# Side-chain swaps in an antibody Fv against a halobacterial HTH domain-containing protein

A proline just before the C terminus stands out in the target site, where side chains from both antibody chains close around it in the starting model. The target is a helix-turn-helix (HTH) domain-containing protein from Halobacteria, and the binder is an antibody Fv. All structures and binding effects described here are model predictions, not experimental findings.

Target sequence: MDRKQRILQALEDADQPLSTNQVADTVDEHWKSVNDDLHEMLAEGEVAKKELSNRLTWWWDREIPL

Starting design: VH: QVQLQESGPGLVKPSETLSLTCTVSGGSSSSRIKIYGWIRQPPGKGLEWIGSIYNSGFTDYNPSLKSRVTISVDTSKNQFSLKMNSMTAADTAVYYCARADIVKKRIGGKKTVTRKYYWGQGTLVTVSS VL: QSALTQPPSVSGAPGQRVAISCTGSSAFIGPGTYVHWYQQLPRTAPKLLIYGNNKRPSGVPDRFSGSQSGTSASLVITGLQPEDEADYFCQSWDLSNLDPVFGTGTKVTVL

Folding the sequences together gives this model.
Amino acid sequence: MDRKQRILQALEDADQPLSTNQVADTVDEHWKSVNDDLHEMLAEGEVAKKELSNRLTWWWDREIPL
Amino acid sequence: QVQLQESGPGLVKPSETLSLTCTVSGGSSSSRIKIYGWIRQPPGKGLEWIGSIYNSGFTDYNPSLKSRVTISVDTSKNQFSLKMNSMTAADTAVYYCARADIVKKRIGGKKTVTRKYYWGQGTLVTVSS
Amino acid sequence: QSALTQPPSVSGAPGQRVAISCTGSSAFIGPGTYVHWYQQLPRTAPKLLIYGNNKRPSGVPDRFSGSQSGTSASLVITGLQPEDEADYFCQSWDLSNLDPVFGTGTKVTVL
């Protein structure tokens, strides 16, 4: 699987939103490359972002409950 | 079946801190993602989201209230709480606790998110001398 | 100032159709957003009525339906019943940080 596919899988499997560092650690890739991918995927509508506990986090789906 | 119940003082003096607890009882839920929230409603007015805490510990607060709000969860007691500092008469409202149980799954390659929402009955908090 | 504006009240006779609008800017309602609707009976907590623009939770009658188009969402009640007399609130998110926002509320009166 390419890096973006692995990022989507990591977000799908997660029991919580993940920070960029947590995504990078999960897919074993460099933070900068993962951050660039996430922002591209955000622009394409494949992921959502949200600030939680003063950190940028990423969701598998735009719809965030509550 | 899951039930939520708010508890805490119904009267708070101006400048003091509100402390509310929500106790979760009944039923079972196998959802791995739980989001605990507080919402308030001034008498005769609409709803205002105060903040949320994820079962992971992540917090999210309404920016207009963030400087004076702390939300926490104690899973061993099936409770979550709200502390709100520096209360004023404008903070008089019915305070609701709520929980969202979230299931993520993929059906036929399509992302699907199933949500179940639970609300407490609400508790009136009056801020008055 | 509310991010989501609803009419203060609507009314209808039993059996009639009423519609409630929920209007925001593109910061709150647009492509890729999911609008929820709540019913609040007098002196009770809000109850989720519609989620994800147009989906009904189990136990909600099919006379309740939701839709979203442009920067607006709509809740429609057909076959209006006396027990539908309640306040109705829409909910979306502030897309800049995905914070929940609620509409101003609509009182439905059954004549």
């Amino acid at each position: 699987m390419d890096r973006k596919q692995r990022i989507l899988q990591a977000l799908e499997d997660a029991d919580q939103p993940l920070s960029t560092n947590q995504v990078a650690d999960t897919v074993d890739e460099h933070w900068k490359s993962v951050n660039d991918d996430l922002h591209e995927m955000l622009a394409e509508g494949e992921v959502a972002k949200k600030e939680l506990s003063n950190r940028l986090t990423w969701w598998w789906d735009r719809e965030i409950p509550l | 079946q899951v039930q939520l119940q708010e508890s805490g003082p119904g009267l708070v003096k101006p400048s003091e801190t509100l402390s509310l607890t929500c106790t979760v009882s009944g039923g079972s839920s196998s959802s791995r993602i739980k989001i605990y929230g507080w919402i308030r409603q001034p008498p005769g007015k609409g709803l205002e989201w105060i903040g949320s805490i994820y079962n992971s510990g992540f917090t999210d607060y309404n920016p207009s209230l963030k400087s004076r709000v702390t939300i926490s969860v104690d899973t061993s007691k099936n409770q979550f709480s709200l502390k709100m500092n520096s209360m004023t008469a404008a903070d008089t409202a019915v305070y609701y606790c709520a929980r969202a149980d979230i299931v993520k799954k993929r059906i036929g390659g399509k992302k699907t998110v199933t949500r179940k929402y639970y609300w407490g009955q609400g508790t009136l908090v009056t801020v008055s001398s | 100032q509310s991010a989501l504006t609803q009419p203060p009240s609507v009314s209808g006779a039993p059996g009639q159709r009423v519609a409630i609008s929920c209007t925001g800017s593109s910061a709150f309602i647009g492509p890729g957003t999911y609008v929820h609707w709540y019913q609040q009976l007098p002196r009770t907590a809000p109850k989720l009525l519609i989620y994800g623009n147009n989906k009904r939770p189990s136990g909600v009658p099919d006379r309740f339906s939701g839709s979203q188009s442009g920067t607006s969402a709509s809740l429609v009640i057909t076959g209006l019943q006396p027990e539908d007399e309640a306040d109705y609130f829409c909910q979306s998110w502030d897309l800049s940080n995905l914070d929940p926002v609620f509409g101003t509320g609509t009182k439905v009166t059954v004549l």

Binder residues carry the prefix VH or VL and are numbered sequentially along each chain. Residues without a prefix belong to the target. Each variant is built on and compared with the baseline, the best design at that point.

## VH V113T

In the computational screen, VH V113T is predicted to leave binding unchanged. In CDR-H3, VH Val113 rests against Trp60. Threonine is similar in shape but carries a hydroxyl, and it instead contacts and hydrogen-bonds to Asp61. The polar contact apparently offsets the lost nonpolar one, and valine stays.

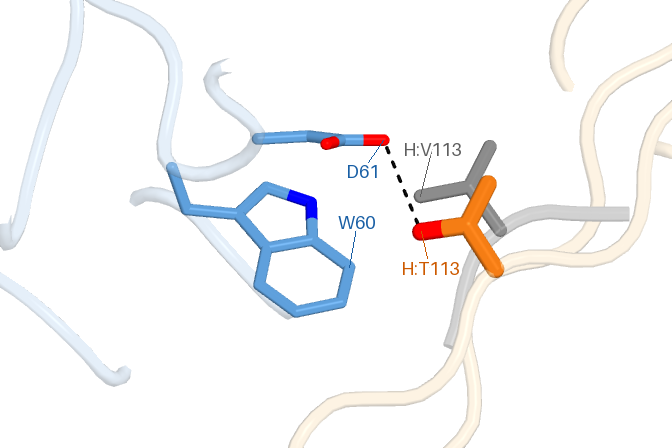
VH V113T near Trp60 and Asp61, with the old side chain in gray, the new one in orange and target residues in blue. The close-ups each come from a single predicted structure, whose polar contacts are dashed; the text counts only contacts that most of the models share.

## VH R106K

With VH R106K, the binder is expected to bind equally well. VH Arg106 in CDR-H3 forms a salt bridge with Glu12, whereas the shorter lysine finds no stable partner. This bridge therefore seems to contribute little. The baseline is unchanged.

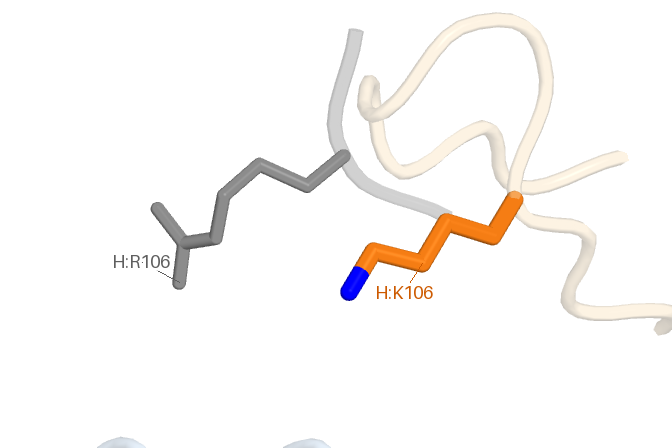
VH R106K, with the old binder laid onto the new pose and no target residue close enough to be drawn.

## VL L98Y

Predicted affinity after VL L98Y is about the same. VL Leu98 in CDR-L3 lies against Lys50 and Ile64, and its backbone hydrogen-bonds to Lys50. Tyrosine keeps that bond and the Ile64 contact but exchanges packing against Lys50 for Ala48. Neighboring VL Asn97 loses its backbone bond to Lys50. Gains and losses appear to cancel, and the swap is not adopted.

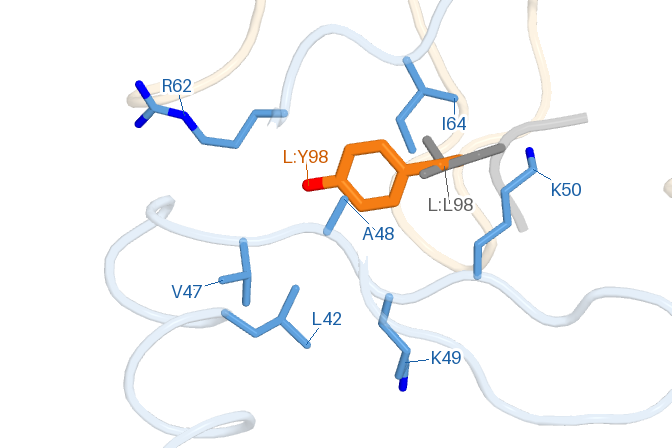
VL L98Y among target residues including Ala48, Lys50 and Ile64.

## VL L98R

The VL L98R variant gives predicted parity with the baseline. Arginine preserves the backbone bond to Lys50, extends along Ala48, Lys50 and Trp59, and hydrogen-bonds to the backbone of Leu66. It gives up leucine's contact with Ile64, while VH Ile35 and VH Ile102 move off Pro65. The long side chain seems to redistribute contacts without net benefit, so the baseline stands.

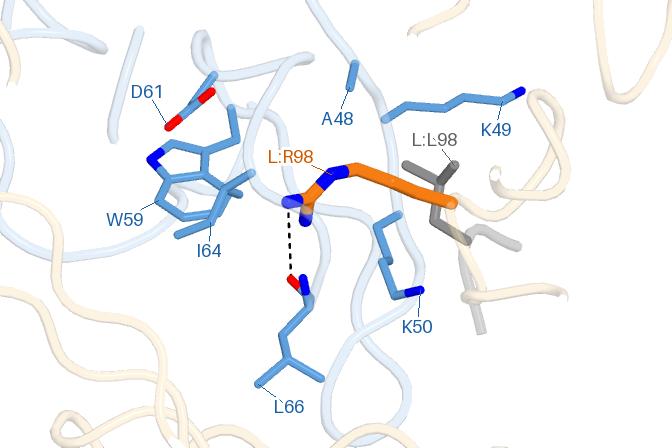
VL L98R with nearby Ala48, Lys50, Trp59, Ile64 and Leu66.

## VH F58L

Per the model, VH F58L probably raises affinity by a large margin. VH Phe58 in CDR-H2 contacts Leu52, while leucine meets both Leu52 and Gln16. Elsewhere, VH Lys111 gains a salt bridge with Glu12. A smaller, branched side chain may fit between the two target residues better than a rigid ring, although these modest changes do not fully explain the size of the gain. This variant becomes the baseline.

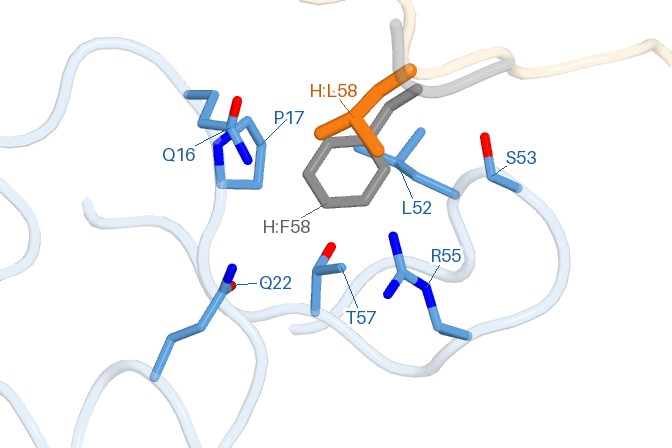
VH F58L beside target residues including Gln16, Pro17 and Leu52.

## VL L98F

The screen predicts that VL L98F strengthens binding. In the current baseline, VL Leu98 packs against Ile64. Phenylalanine retains that contact and the backbone bond to Lys50, and adds Ala48 and Arg62. VH Ser52 also comes into contact with Leu66.

The ring plausibly covers more of this partly nonpolar surface. Tyrosine brought no predicted gain, so aromaticity alone is not enough; its hydroxyl or the earlier baseline could account for the difference. VL L98F is carried forward.

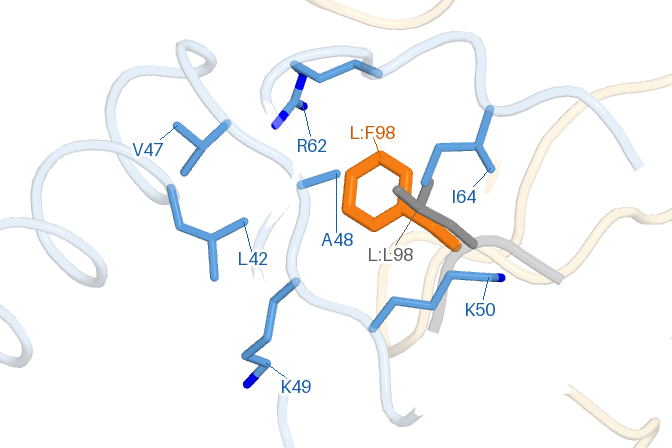
VL L98F with neighbors including Ala48, Lys50, Arg62 and Ile64.

## VH D60I and VH A100L

If VH D60I and VH A100L are made together, the binder is expected to bind worse. VH Asp60 in CDR-H2 contacts Leu52 and forms a salt bridge with Lys50, and isoleucine keeps only Leu52. In CDR-H3, VH Ala100 sits against Pro65 and Leu66, and leucine adds Ile64, but VH Ile35 loses Pro65 and VH Trp49 loses Leu66. The missing charge pair or crowding around the target's tail could be responsible. Neither swap is kept.

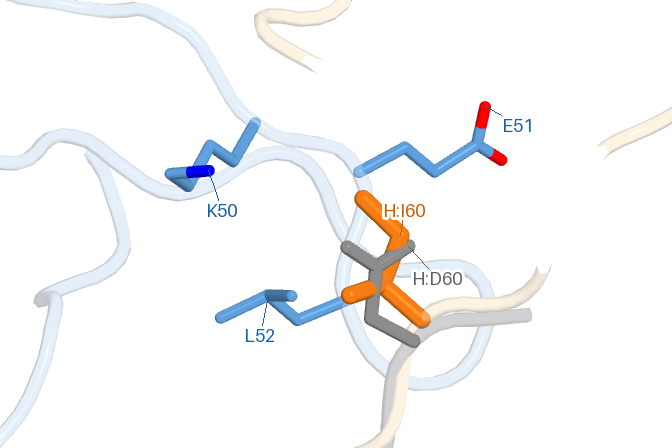
VH D60I beside Lys50, Glu51 and Leu52.

## VH Y54D

Modelled affinity is reduced after VH Y54D. The ring of VH Tyr54 in CDR-H2 lies across Pro17 and Leu52, whereas aspartate only grazes Pro17. A short, charged side chain is poorly suited to covering this nonpolar patch, which likely explains the decline. Tyrosine is retained.

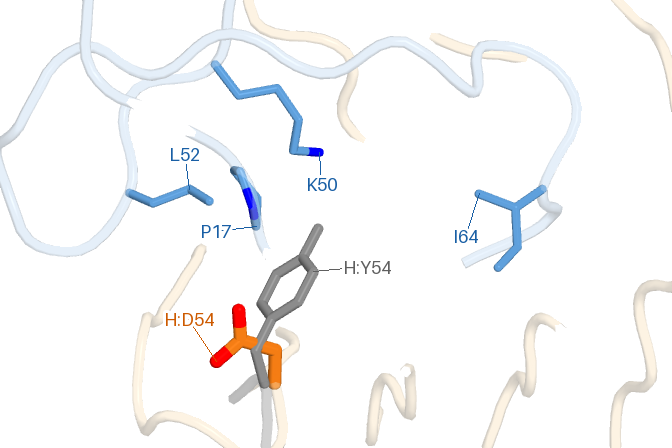
VH Y54D near Pro17, Lys50, Leu52 and Ile64.

## VH G57S

The VH G57S variant shows a predicted loss of affinity. Both glycine and serine make only marginal contact with Ser53, so direct contacts do not explain the result. Adjacent VH Ser56 loses its hydrogen bond to Gln16, which suggests that CDR-H2 may rely on a backbone shape that glycine adopts more easily. The swap is dropped.

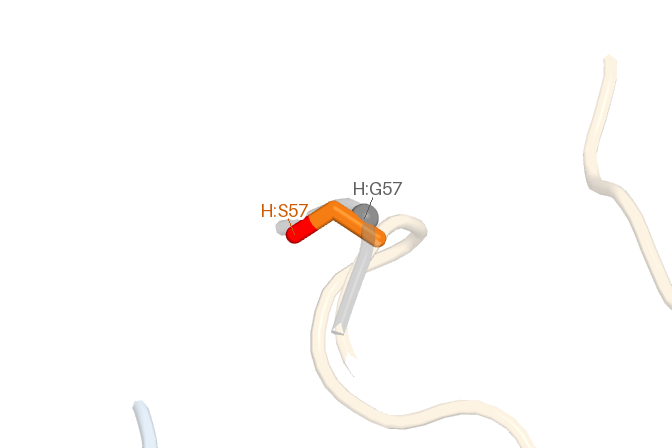
VH G57S, with no target residue near enough to be shown.

## VL G52E and VL W93F

According to the model, VL G52E with VL W93F probably lowers affinity. VL Gly52 in CDR-L2 brushes Glu63, while glutamate makes no lasting contact and brings a like charge to that region. VL Trp93 in CDR-L3 contacts Glu63 and Ile64 and hydrogen-bonds to the Ile64 backbone. Phenylalanine lacks the indole NH and keeps only the packing against Ile64. Either swap could cause the loss, and both are discarded.

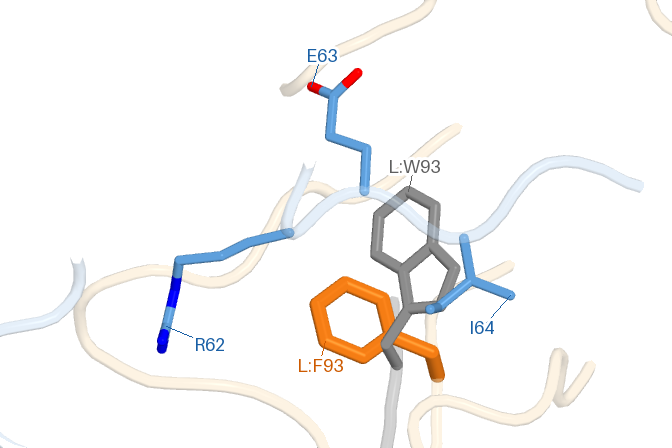
VL W93F alongside Arg62, Glu63 and Ile64.

## VH V113T and VL F98L

In the screen, VH V113T combined with VL F98L is predicted to weaken binding. Threonine replaces valine's packing against Trp60 with glancing contacts to Trp60, Asp61 and Glu63. Leucine at VL position 98 keeps Ile64 and the backbone bond to Lys50 but loses Ala48 and Arg62. VH V113T alone was neutral earlier and VL F98L reverses a predicted gain, so removing the ring is the likelier cause. The baseline stays.

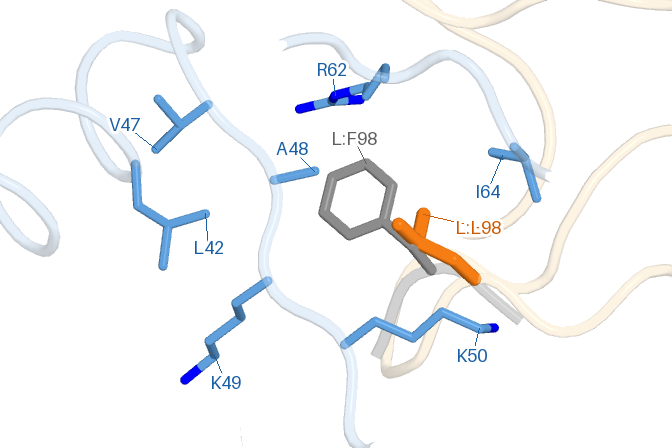
VL F98L among target residues including Ala48, Lys50, Arg62 and Ile64.

## VH D60I

With VH D60I alone, the binder is expected to bind less well. Isoleucine again holds Leu52 but loses aspartate's packing and salt bridge with Lys50. VL Asp99 also loses its salt bridge to Lys50, and VL Asn97 its backbone bond. VH Asp60 thus appears to organize a polar network spanning both chains. This swap could by itself account for the earlier decline with VH A100L, whose own effect remains unknown. Aspartate is retained.

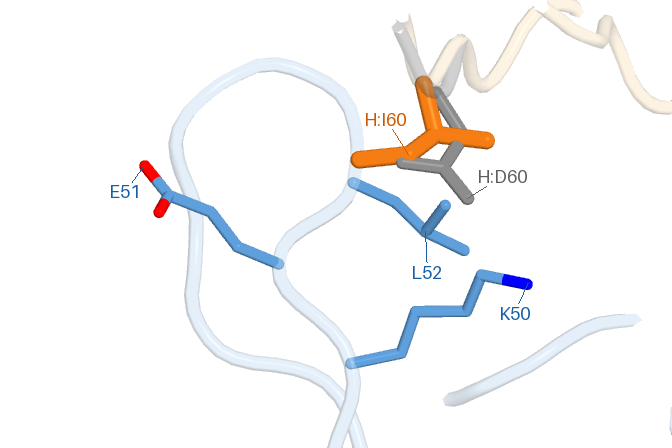
VH D60I next to Lys50, Glu51 and Leu52.

## VH Y117F and VL L95R

Predicted affinity improves after VH Y117F and VL L95R. VH Tyr117 in CDR-H3 contacts Pro65, and phenylalanine, lacking the hydroxyl, meets both Pro65 and Leu66. VL Leu95 in CDR-L3 only skims Arg62, whereas arginine reaches the backbone of Leu42 with a hydrogen bond. VH Ala100 and VH Ile102 gain contact with Ile64, although VH Ile35 loses Pro65.

Better nonpolar packing at the tail and the new polar link are both plausible contributors, and neither swap is tested alone. Both enter the baseline.

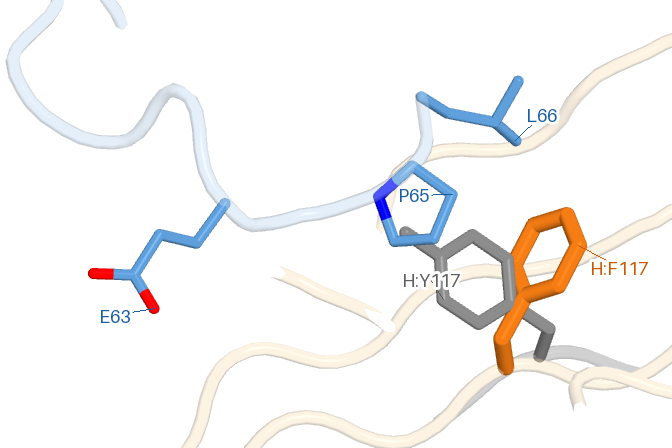
VH Y117F with Glu63, Pro65 and Leu66.

## VH G57S and VL G32S

The variant carrying VH G57S and VL G32S yields a predicted affinity loss. In CDR-L1, serine keeps the backbone hydrogen bond that VL Gly32 makes to Arg62. VH Ser57 now forms a backbone bond to Ser53, but VH Ser56 loses Gln16 and VH Arg32 no longer packs against Asp15. The disturbance at Gln16 resembles that seen with VH G57S alone, which points to that swap without clearing VL G32S. Both glycines stay.

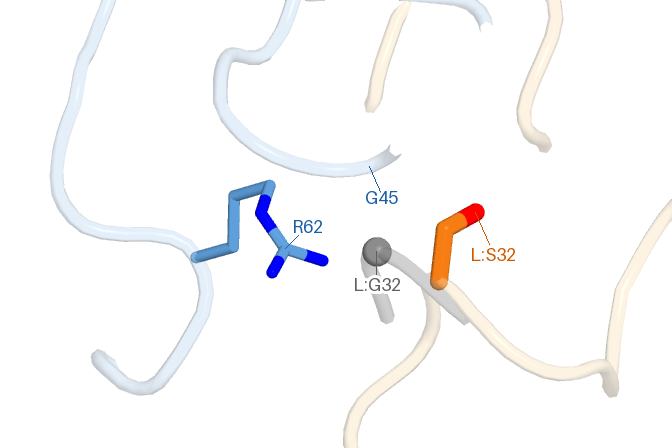
VL G32S near Gly45 and Arg62.

## VH I35A and VL F98L

Per the model, VH I35A with VL F98L probably lowers affinity sharply. VH Ile35 in CDR-H1 contacts Leu66, and the smaller alanine meets Pro65 and Leu66. VL Phe98 now lies against Leu42, Ala48 and Arg62, all of which leucine gives up for Ile64. The binding pose shifts, VH Arg32 loses its salt bridge with Asp15, and VH Ile33 leaves Trp59. Removing bulk from both chains may let the Fv slip, but the share of each swap is unresolved. Neither is adopted.

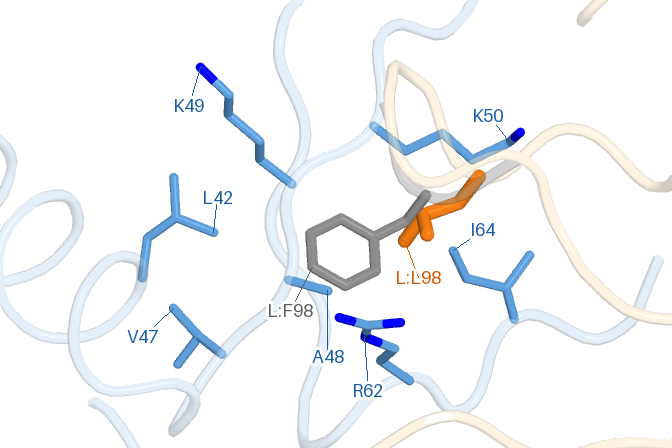
VL F98L with surrounding residues including Leu42, Ala48, Arg62 and Ile64.

## The final design

The best design carries VH F58L, VH Y117F, VL L95R and VL L98F. It is predicted to bind far better than the starting design, and its interface is modelled with confidence.

Final design: VH: QVQLQESGPGLVKPSETLSLTCTVSGGSSSSRIKIYGWIRQPPGKGLEWIGSIYNSGLTDYNPSLKSRVTISVDTSKNQFSLKMNSMTAADTAVYYCARADIVKKRIGGKKTVTRKFYWGQGTLVTVSS VL: QSALTQPPSVSGAPGQRVAISCTGSSAFIGPGTYVHWYQQLPRTAPKLLIYGNNKRPSGVPDRFSGSQSGTSASLVITGLQPEDEADYFCQSWDRSNFDPVFGTGTKVTVL

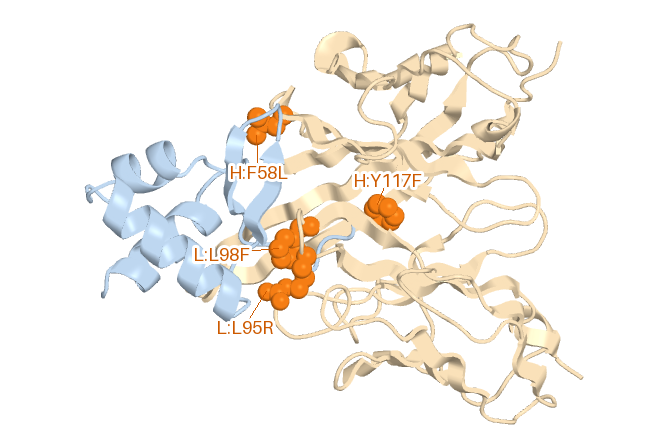
The whole final complex, with the target in pale blue, the binder in pale orange and side chains that differ from the start as orange spheres.

## What the target wants from a binder

The predictions favor a largely nonpolar enclosure for the tail from Ile64 to Leu66, supplied by VH Ile35, VH Ala100, VH Ile102, VH Phe117 and VL Trp93. Across Gln16, Pro17 and Leu52, they favor leucine at VH position 58 and tyrosine at VH position 54. Phenylalanine is the preferred residue tested at VL position 98, facing Leu42, Ala48 and Arg62.

Polar contacts surround this packing. Lys50 is best served by an acidic partner at VH position 60. In the final model, VH Arg32, VH Lys111, VH Arg115 and VL Lys55 pair with target acids, though none is tested by a swap. VL Arg95 bonds to the Leu42 backbone and is supported only jointly with VH Phe117. VH positions 106 and 113 tolerate the conservative swaps tried.

The predictions argue against aspartate at VH position 54, isoleucine in place of VH Asp60, serine in place of VH Gly57, and a return to leucine at VL position 98. VH I35A, VH A100L, VL G32S, VL G52E and VL W93F appear only in unfavorable pairs, so they warrant caution but cannot be judged individually.